# A minibinder against ATP synthase subunit delta

The binder covers a largely nonpolar patch of helices, edged by a short loop and an aspartate, on bacterial ATP synthase subunit delta. Every structure and outcome here is computed, and none has been confirmed by experiment.

Target: MQEGTVGRRYARALLSSLEKESEGKLTQLEGELSAVAALLDRRQGHGDFRQAMLNPIFNVEQRKAVLKAIGDALKLDATTTRFLTLLVDKERMPQLPAIAAAFRDEVDHRVGRVRATILTAKPLSPSALADIVRGLEQRTGKRVVPDVAVDASVIAGVRAKIGGTVFDATVRARLDRLRAEFQVQ

Starting 66-residue binder: METEEEREERQRRIRERFARAVESGDEDEVRRTYRELRRVALPEDRPKLLGMHVKALVQVRAQQAQ

Predicted structure:
């Protein structure tokens, strides 16, 4: 069974139950689901949470007690908590990272939003970042959420990546021209 | 055997260290004090303790991102 297929099915079911919710609510729920999924990460997560959710020695009641405590501590929305409880009941907590990733994609698609990874050789000024984002929005026709990283392998300029598509030298040339016009340092 | 009063005093000191570590943004000390509290916690209190630690980590990491 492929985890991506299960993830998309659960994500679509959750989104369909939220058809009349605002973009703000959907973004909130996506953020909450992703935050809990991050606790399952082997390297950056929480070892005791991973054990409680994934180790078969723990029963359903023990797993739900942990979810309740997490929900209380993080003030999770009731919808988020109900969905996580369903995953415990269906023995799908191991697939939560895939489900959360699929839900993010579904929410982004519904609200016309895309995530852009922006690799740069040097830190970007706020105005330079805004210009890059604007250019990407014009090219994609969608709202762009940037995730900037400084990467020494980028020899010069800026590289932007949306999904599998890479935008390179053109973004750099635009950035340099705008810097000359505004003389931003 | 440790008396009930001695156990409560030990737990109090660890909780104080935990609180200071959260305020100072010291993630390593938050983790250390969490492990100390977990070692002495009753089984029924462990889910709440885990929630407390997760909340502290989110707070500390948000401070560092500023």

Mutations are always in the binder. Each mutant is built from and compared with the parent sequence, the best design so far.

## Helices 2 and 3 across the patch

What does R38F+P47H do? Binder R38 forms a salt bridge with target D48, and binder P47 rests against target A65 and V66.

Prediction: Binding weakens sharply, and no reliable pose emerges. Phenylalanine cannot pair with a charge, and histidine may crowd proline's spot; either could be responsible.

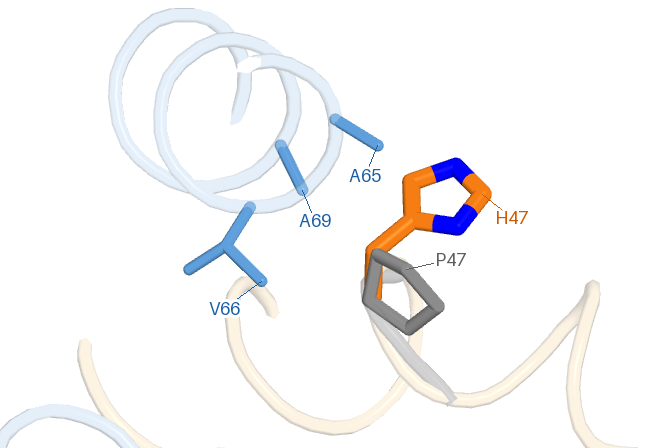
P47H on the parent's pose near target A65, V66 and A69, with old side chains gray, new ones orange and target residues blue. Throughout, dashed lines are the polar contacts of just the one model drawn; the discussion ignores those that don't recur across predictions.

How does P47E+L57E+V58I+R61N fare? Besides P47's packing, binder L57, V58 and R61 graze target H46, L74 and Q44, respectively.

Prediction: This is expected to be a far weaker binder, with no dependable placement. The glutamates may bring poorly compensated charge to the interface.

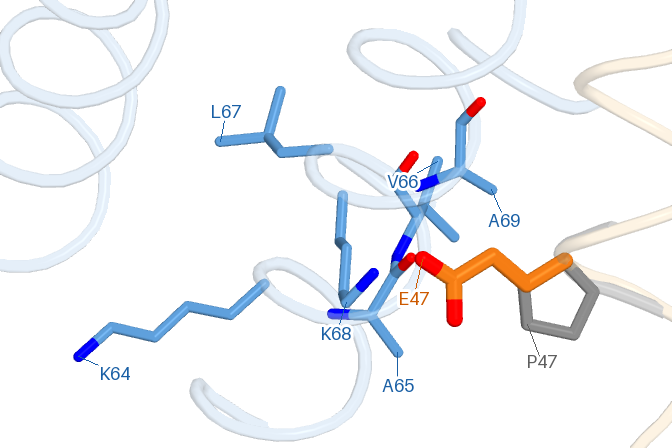
P47E on the parent's pose, beside target residues K64 through A69.

What about L50N+K55V? Binder L50 nestles among target H46, D48, F49 and I70, while K55 lies against target A73.

Prediction: Affinity falls steeply, and the pose is uncertain. Asparagine probably suits leucine's greasy surroundings poorly, and valine lacks lysine's reach.

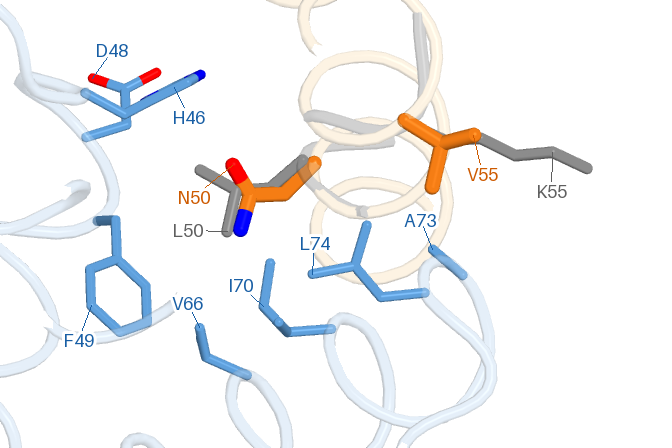
L50N+K55V on the parent's pose, with target H46, D48, F49, I70 and A73.

What follows from Y34W+R38H+V54A+L57N? Binder Y34 touches target H46 and hydrogen-bonds to target D48, R38's partner. V54 meets target L39, H46, I70 and L74, and L57 brushes target H46.

Prediction: The mutant binds much more weakly and has no convincing pose. Disrupting the D48 pairing while shrinking a central side chain may explain it.

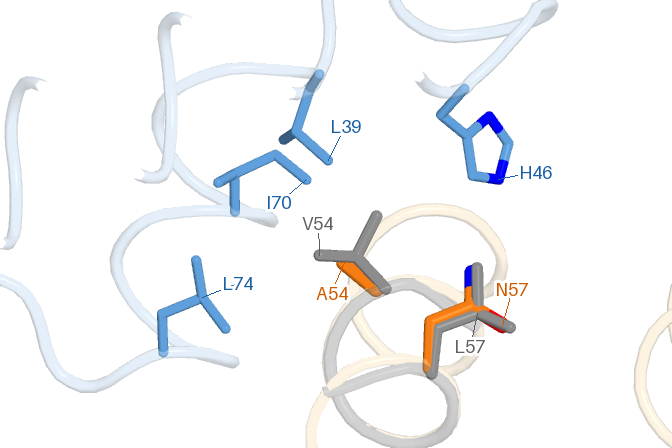
V54A+L57N on the parent's pose, facing target L39, H46, I70 and L74.

## The hydrophobic center and its neighbors

How does V54I+V58M compare? Binder V54 sits among target L39, H46, I70 and L74, whereas V58 hardly reaches target L74.

Prediction: Affinity increases, and this mutant becomes the parent sequence. I54 keeps valine's contacts and adds target F49, and M58 settles against target L74, though binder L50 loses target I70. Together, the longer side chains probably fill the nonpolar patch better.

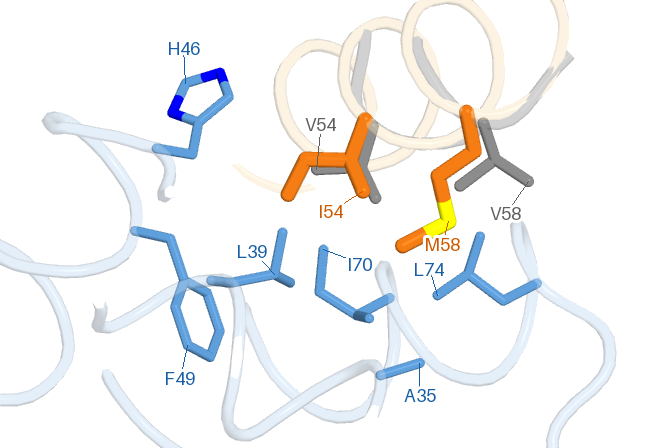
V54I+V58M with target L39, H46, F49, I70 and L74.

What does P47G+M52R+I54L+M58F bring? Binder P47 covers target A65 and V66, M52 skims target A73, I54 fills the center around target F49, and M58 leans on target L74.

Prediction: Binding is greatly weakened, leaving no trustworthy pose. Glycine may loosen helix 3, and leucine and phenylalanine may fit less well despite being hydrophobic.

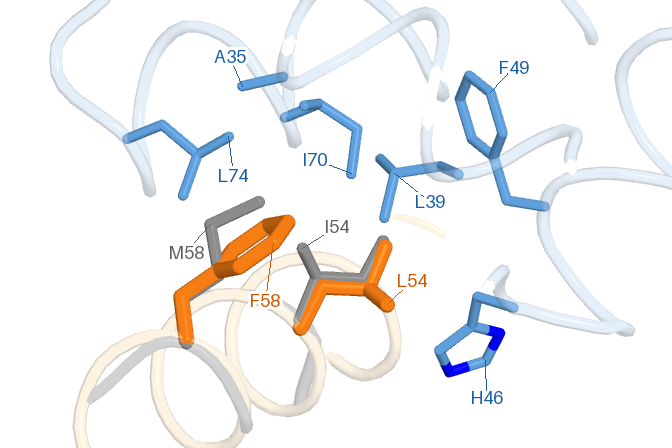
I54L+M58F on the parent's pose, near target L39, F49, I70 and L74.

What happens with H53Y+I54V? Binder H53 stacks against and hydrogen-bonds to target H46, which I54 touches along with target L39, F49, I70 and L74.

Prediction: Affinity decreases. Y53 only grazes target G45, V54 misses target F49 and L74, and binder Y34 and L50 leave target H46. New contacts from binder L50, L57 and R61 to target V66, H46 and Q44, respectively, apparently fail to compensate.

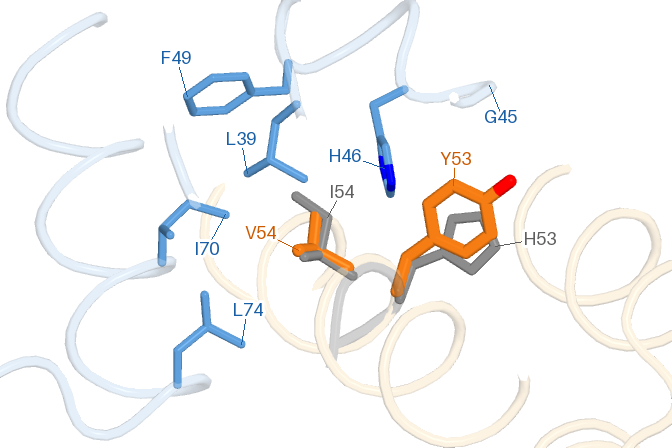
H53Y+I54V with target G45, H46, F49 and L74.

How does I54A+K55D perform? Binder I54 occupies the hydrophobic center, and K55 rests on target A73.

Prediction: A much weaker binder is expected, without a settled pose. Alanine likely leaves a cavity, while aspartate puts a short, charged group beside nonpolar surface.

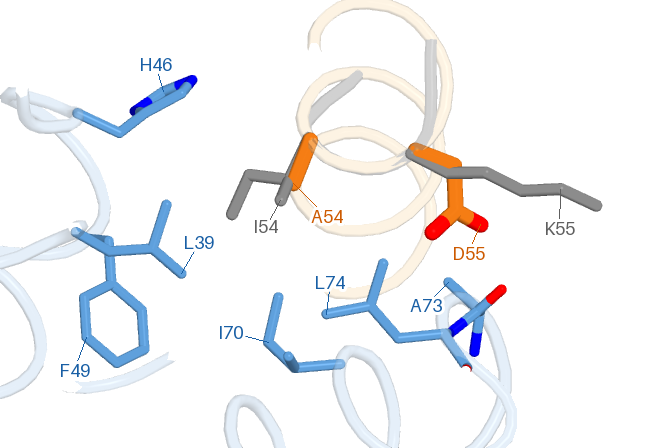
I54A+K55D on the parent's pose, opposite target L39, F49, I70, A73 and L74.

What is the effect of L50P+G51P? Binder L50 contacts target H46, D48 and F49, and G51 lightly touches target A69, I70 and A73.

Prediction: Affinity drops heavily, and the binder cannot be placed reliably. Proline lacks the backbone NH that a helix uses, so consecutive prolines probably distort helix 3.

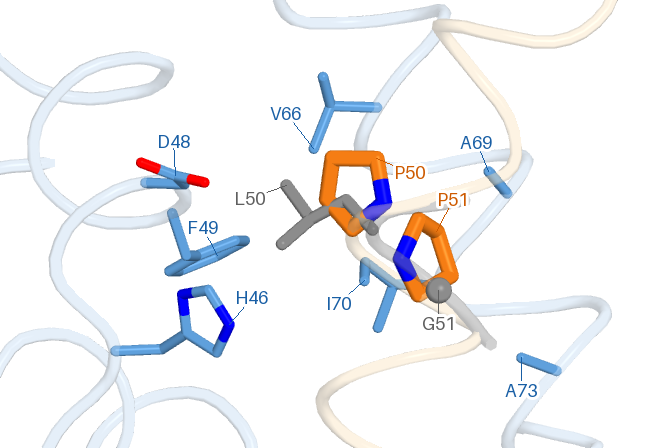
L50P+G51P on the parent's pose, by target D48, F49, A69 and I70.

Where does M52F+M58S lead? Binder M52 makes glancing contact with target A73, and M58 packs against target L74.

Prediction: The mutant is inferior by the score. F52 remains just as marginal, while S58 has no lasting contact, making the lost L74 packing the likelier cause.

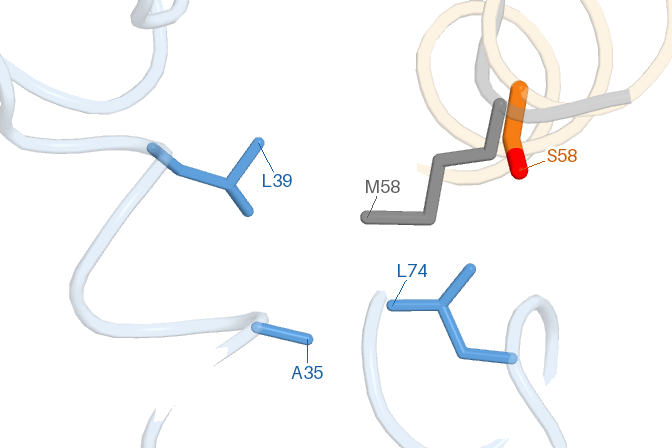
M58S near target A35, L39 and L74.

## Around target D48 and along helix 3

What does R38Y+L50T change? Binder R38 pairs with target D48, and L50 contacts target H46, D48 and F49.

Prediction: Binding weakens greatly. Y38 makes no persistent contact, and T50 keeps only target D48. Losing both the salt bridge and leucine's nonpolar reach plausibly accounts for this.

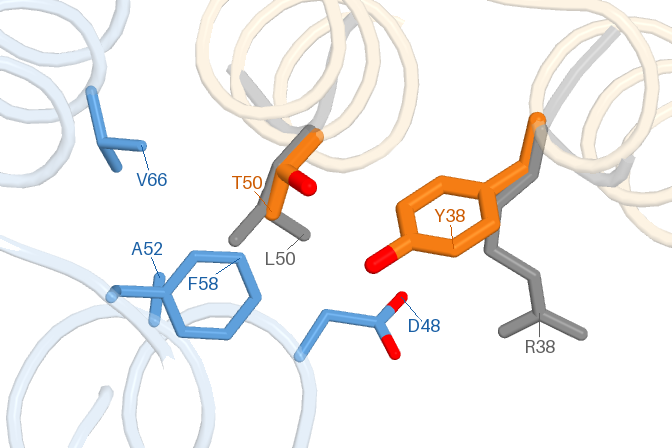
R38Y+L50T, with the parent laid onto the mutant's pose, near target D48, A52, F58 and V66.

How about Y34F+P47G+K48M+K55M? Binder Y34 touches target H46 and hydrogen-bonds to target D48. P47 meets target A65 and V66, K48 grazes target A69, and K55 lies on target A73.

Prediction: This mutant binds far more weakly, and its pose is unresolved. Removing tyrosine's hydroxyl or proline's ring could matter, but the mutations cannot be judged separately.

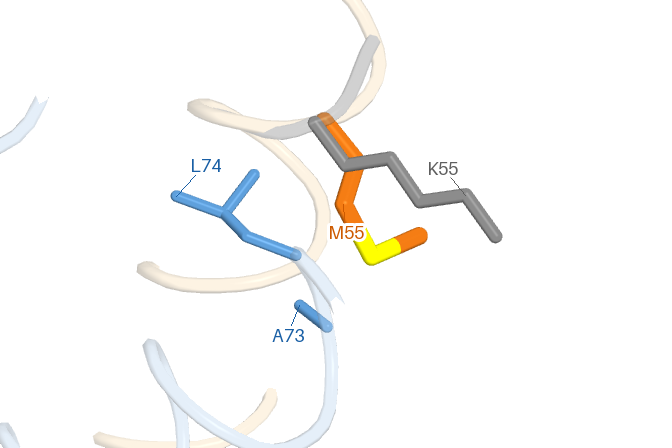
K55M on the parent's pose, beside target A73 and L74.

What comes of A19S+R20A+R46F+G51A? Binder A19, R20 and R46 have no stable target contact, and G51 just brushes target A69, I70 and A73.

Prediction: The mutant binds more tightly and becomes the parent sequence. A51 packs against target A69 and I70, F46 grazes target D48 and V66, and S19 and A20 stay clear.

Binder R31 gains a hydrogen bond to the target G45 backbone, and K55 reaches target L74. Target H46 gains packing from binder L57 but loses it from Y34 and L50, along with the H53 hydrogen bond. Alanine may fill a gap and steady the helix, though no mutant tests it alone.

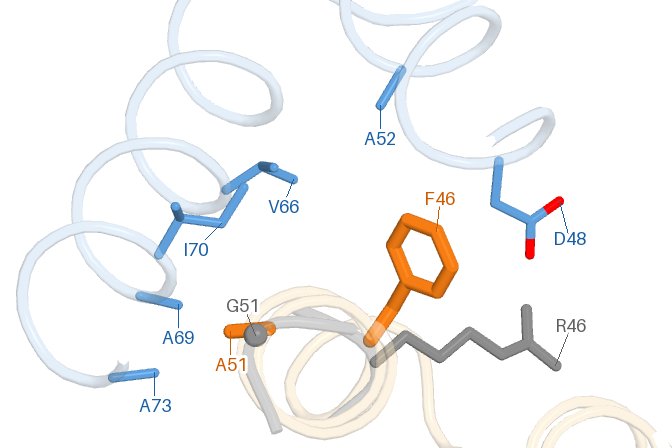
R46F+G51A with target D48, V66, A69 and I70.

What does R31M+P47I+K55I+L57S do? Binder R31 hydrogen-bonds to the target G45 backbone. P47 rests on target A65 and V66, K55 on target A73 and L74, and L57 on target H46.

Prediction: Affinity decreases markedly, with no credible pose. Methionine cannot donate that hydrogen bond, serine offers little packing, and the branched isoleucines may fit poorly.

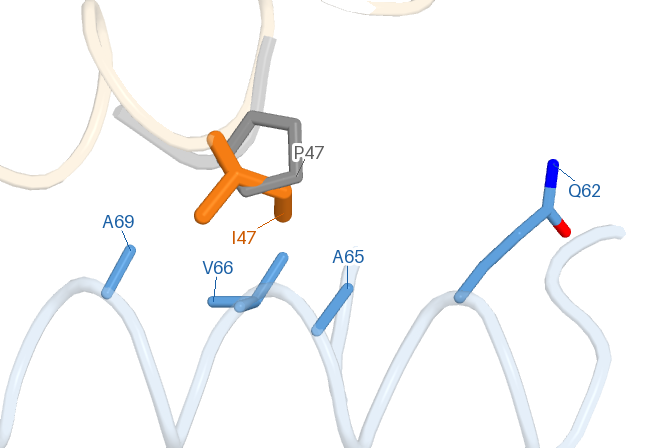
P47I on the parent's pose, near target Q62, A65, V66 and A69.

How does Y34E+R38K compare? Both binder residues hold target D48, Y34 through a hydrogen bond and R38 through a salt bridge.

Prediction: Binding is much weaker. K38 preserves the salt bridge, but E34, while hydrogen-bonding to target H46, brings negative charge close to target D48, so repulsion is a likely cause. Binder R31 and L57 also lose their contacts, although L50 and M58 gain some packing.

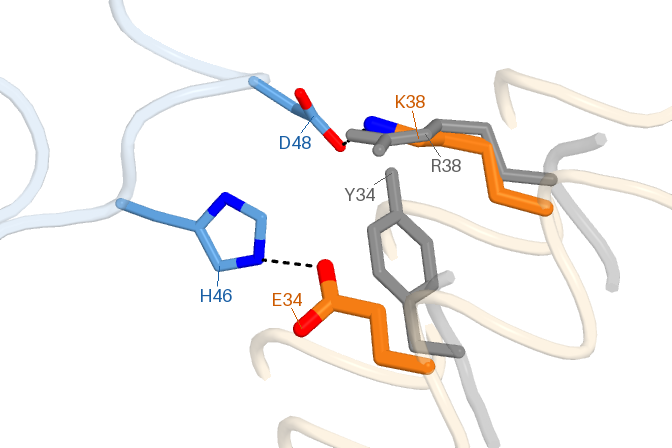
Y34E+R38K beside target H46 and D48.

What results from K48R+L50T+K55N+M58F? Binder K48 skims target A69, L50 contacts target D48 and F49, K55 spans target A73 and L74, and M58 also meets target L74.

Prediction: The mutant is far inferior by the score and lacks a reliable pose. The shorter, polar T50 and N55 probably cover the nonpolar surface poorly.

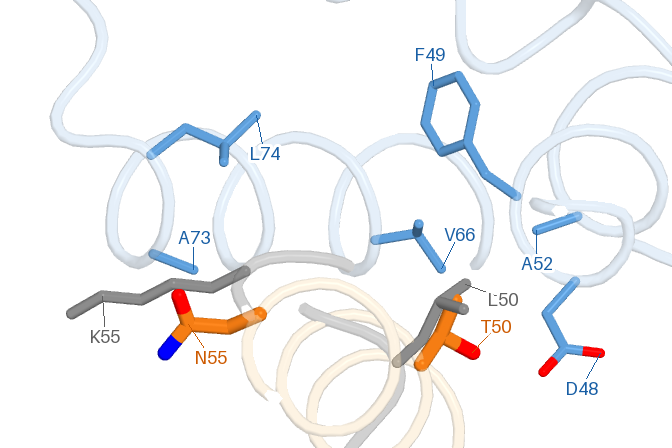
L50T+K55N with target D48, F49, A73 and L74.

## Helix 1 and the rim of helix 3

What does E16A+M52A do? In this parent, neither binder residue makes sustained contact with the target.

Prediction: Affinity is essentially unchanged, and the parent sequence stays. Neither alanine engages the target, suggesting that the original side chains contribute little to binding.

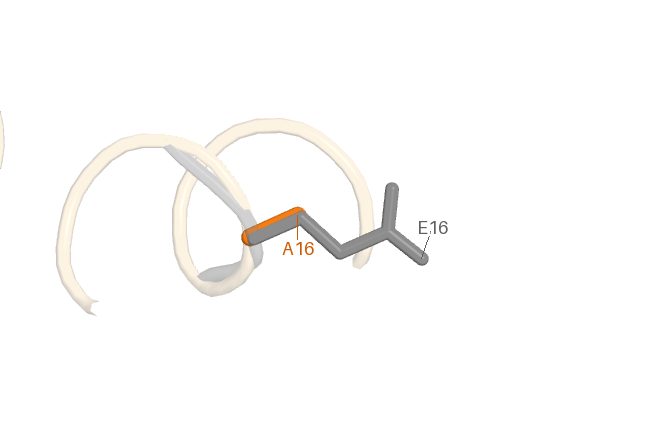
E16A, with no target residue near enough to be drawn.

## The whole interface

The best design carries A19S+R20A+R46F+G51A+V54I+V58M. It is expected to be a stronger binder than the starting design, and its interface is modelled with confidence.

Best design: METEEEREERQRRIRERFSAAVESGDEDEVRRTYRELRRVALPEDFPKLLAMHIKALMQVRAQQAQ

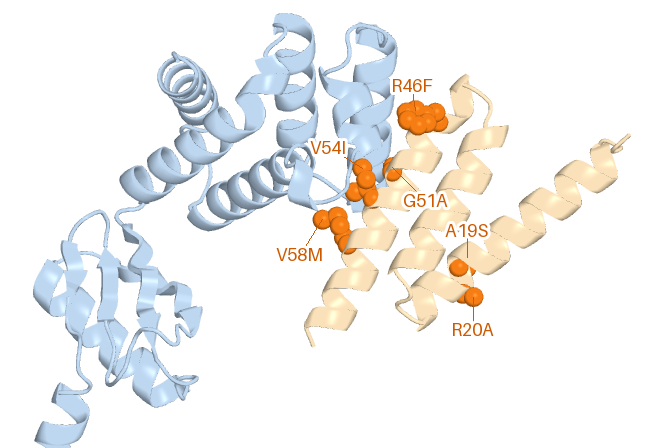
The complex, with the target pale blue, the binder pale orange and side chains that differ from the start as orange spheres.

The predictions favor close nonpolar packing along binder helix 3. That means isoleucine at 54 against target L39, H46, F49 and I70, methionine at 58 against target L74, and a small alanine at 51 against target A69 and I70. They also favor keeping binder P47 on target A65 and V66, L50 on target D48 and F49, the long K55 across target A73 and L74, and L57 on target H46.

At the polar edge, they favor a hydrogen-bond donor at binder position 34 and a positive charge at 38, both directed at target D48. Binder R31 and R61 add hydrogen bonds to the target backbone at G45 and Q44.

The predictions disfavor negative charge beside target D48, prolines within helix 3, and small or polar replacements at binder positions 50, 54, 55 and 58. Because every mutant combines mutations, these preferences remain inferences.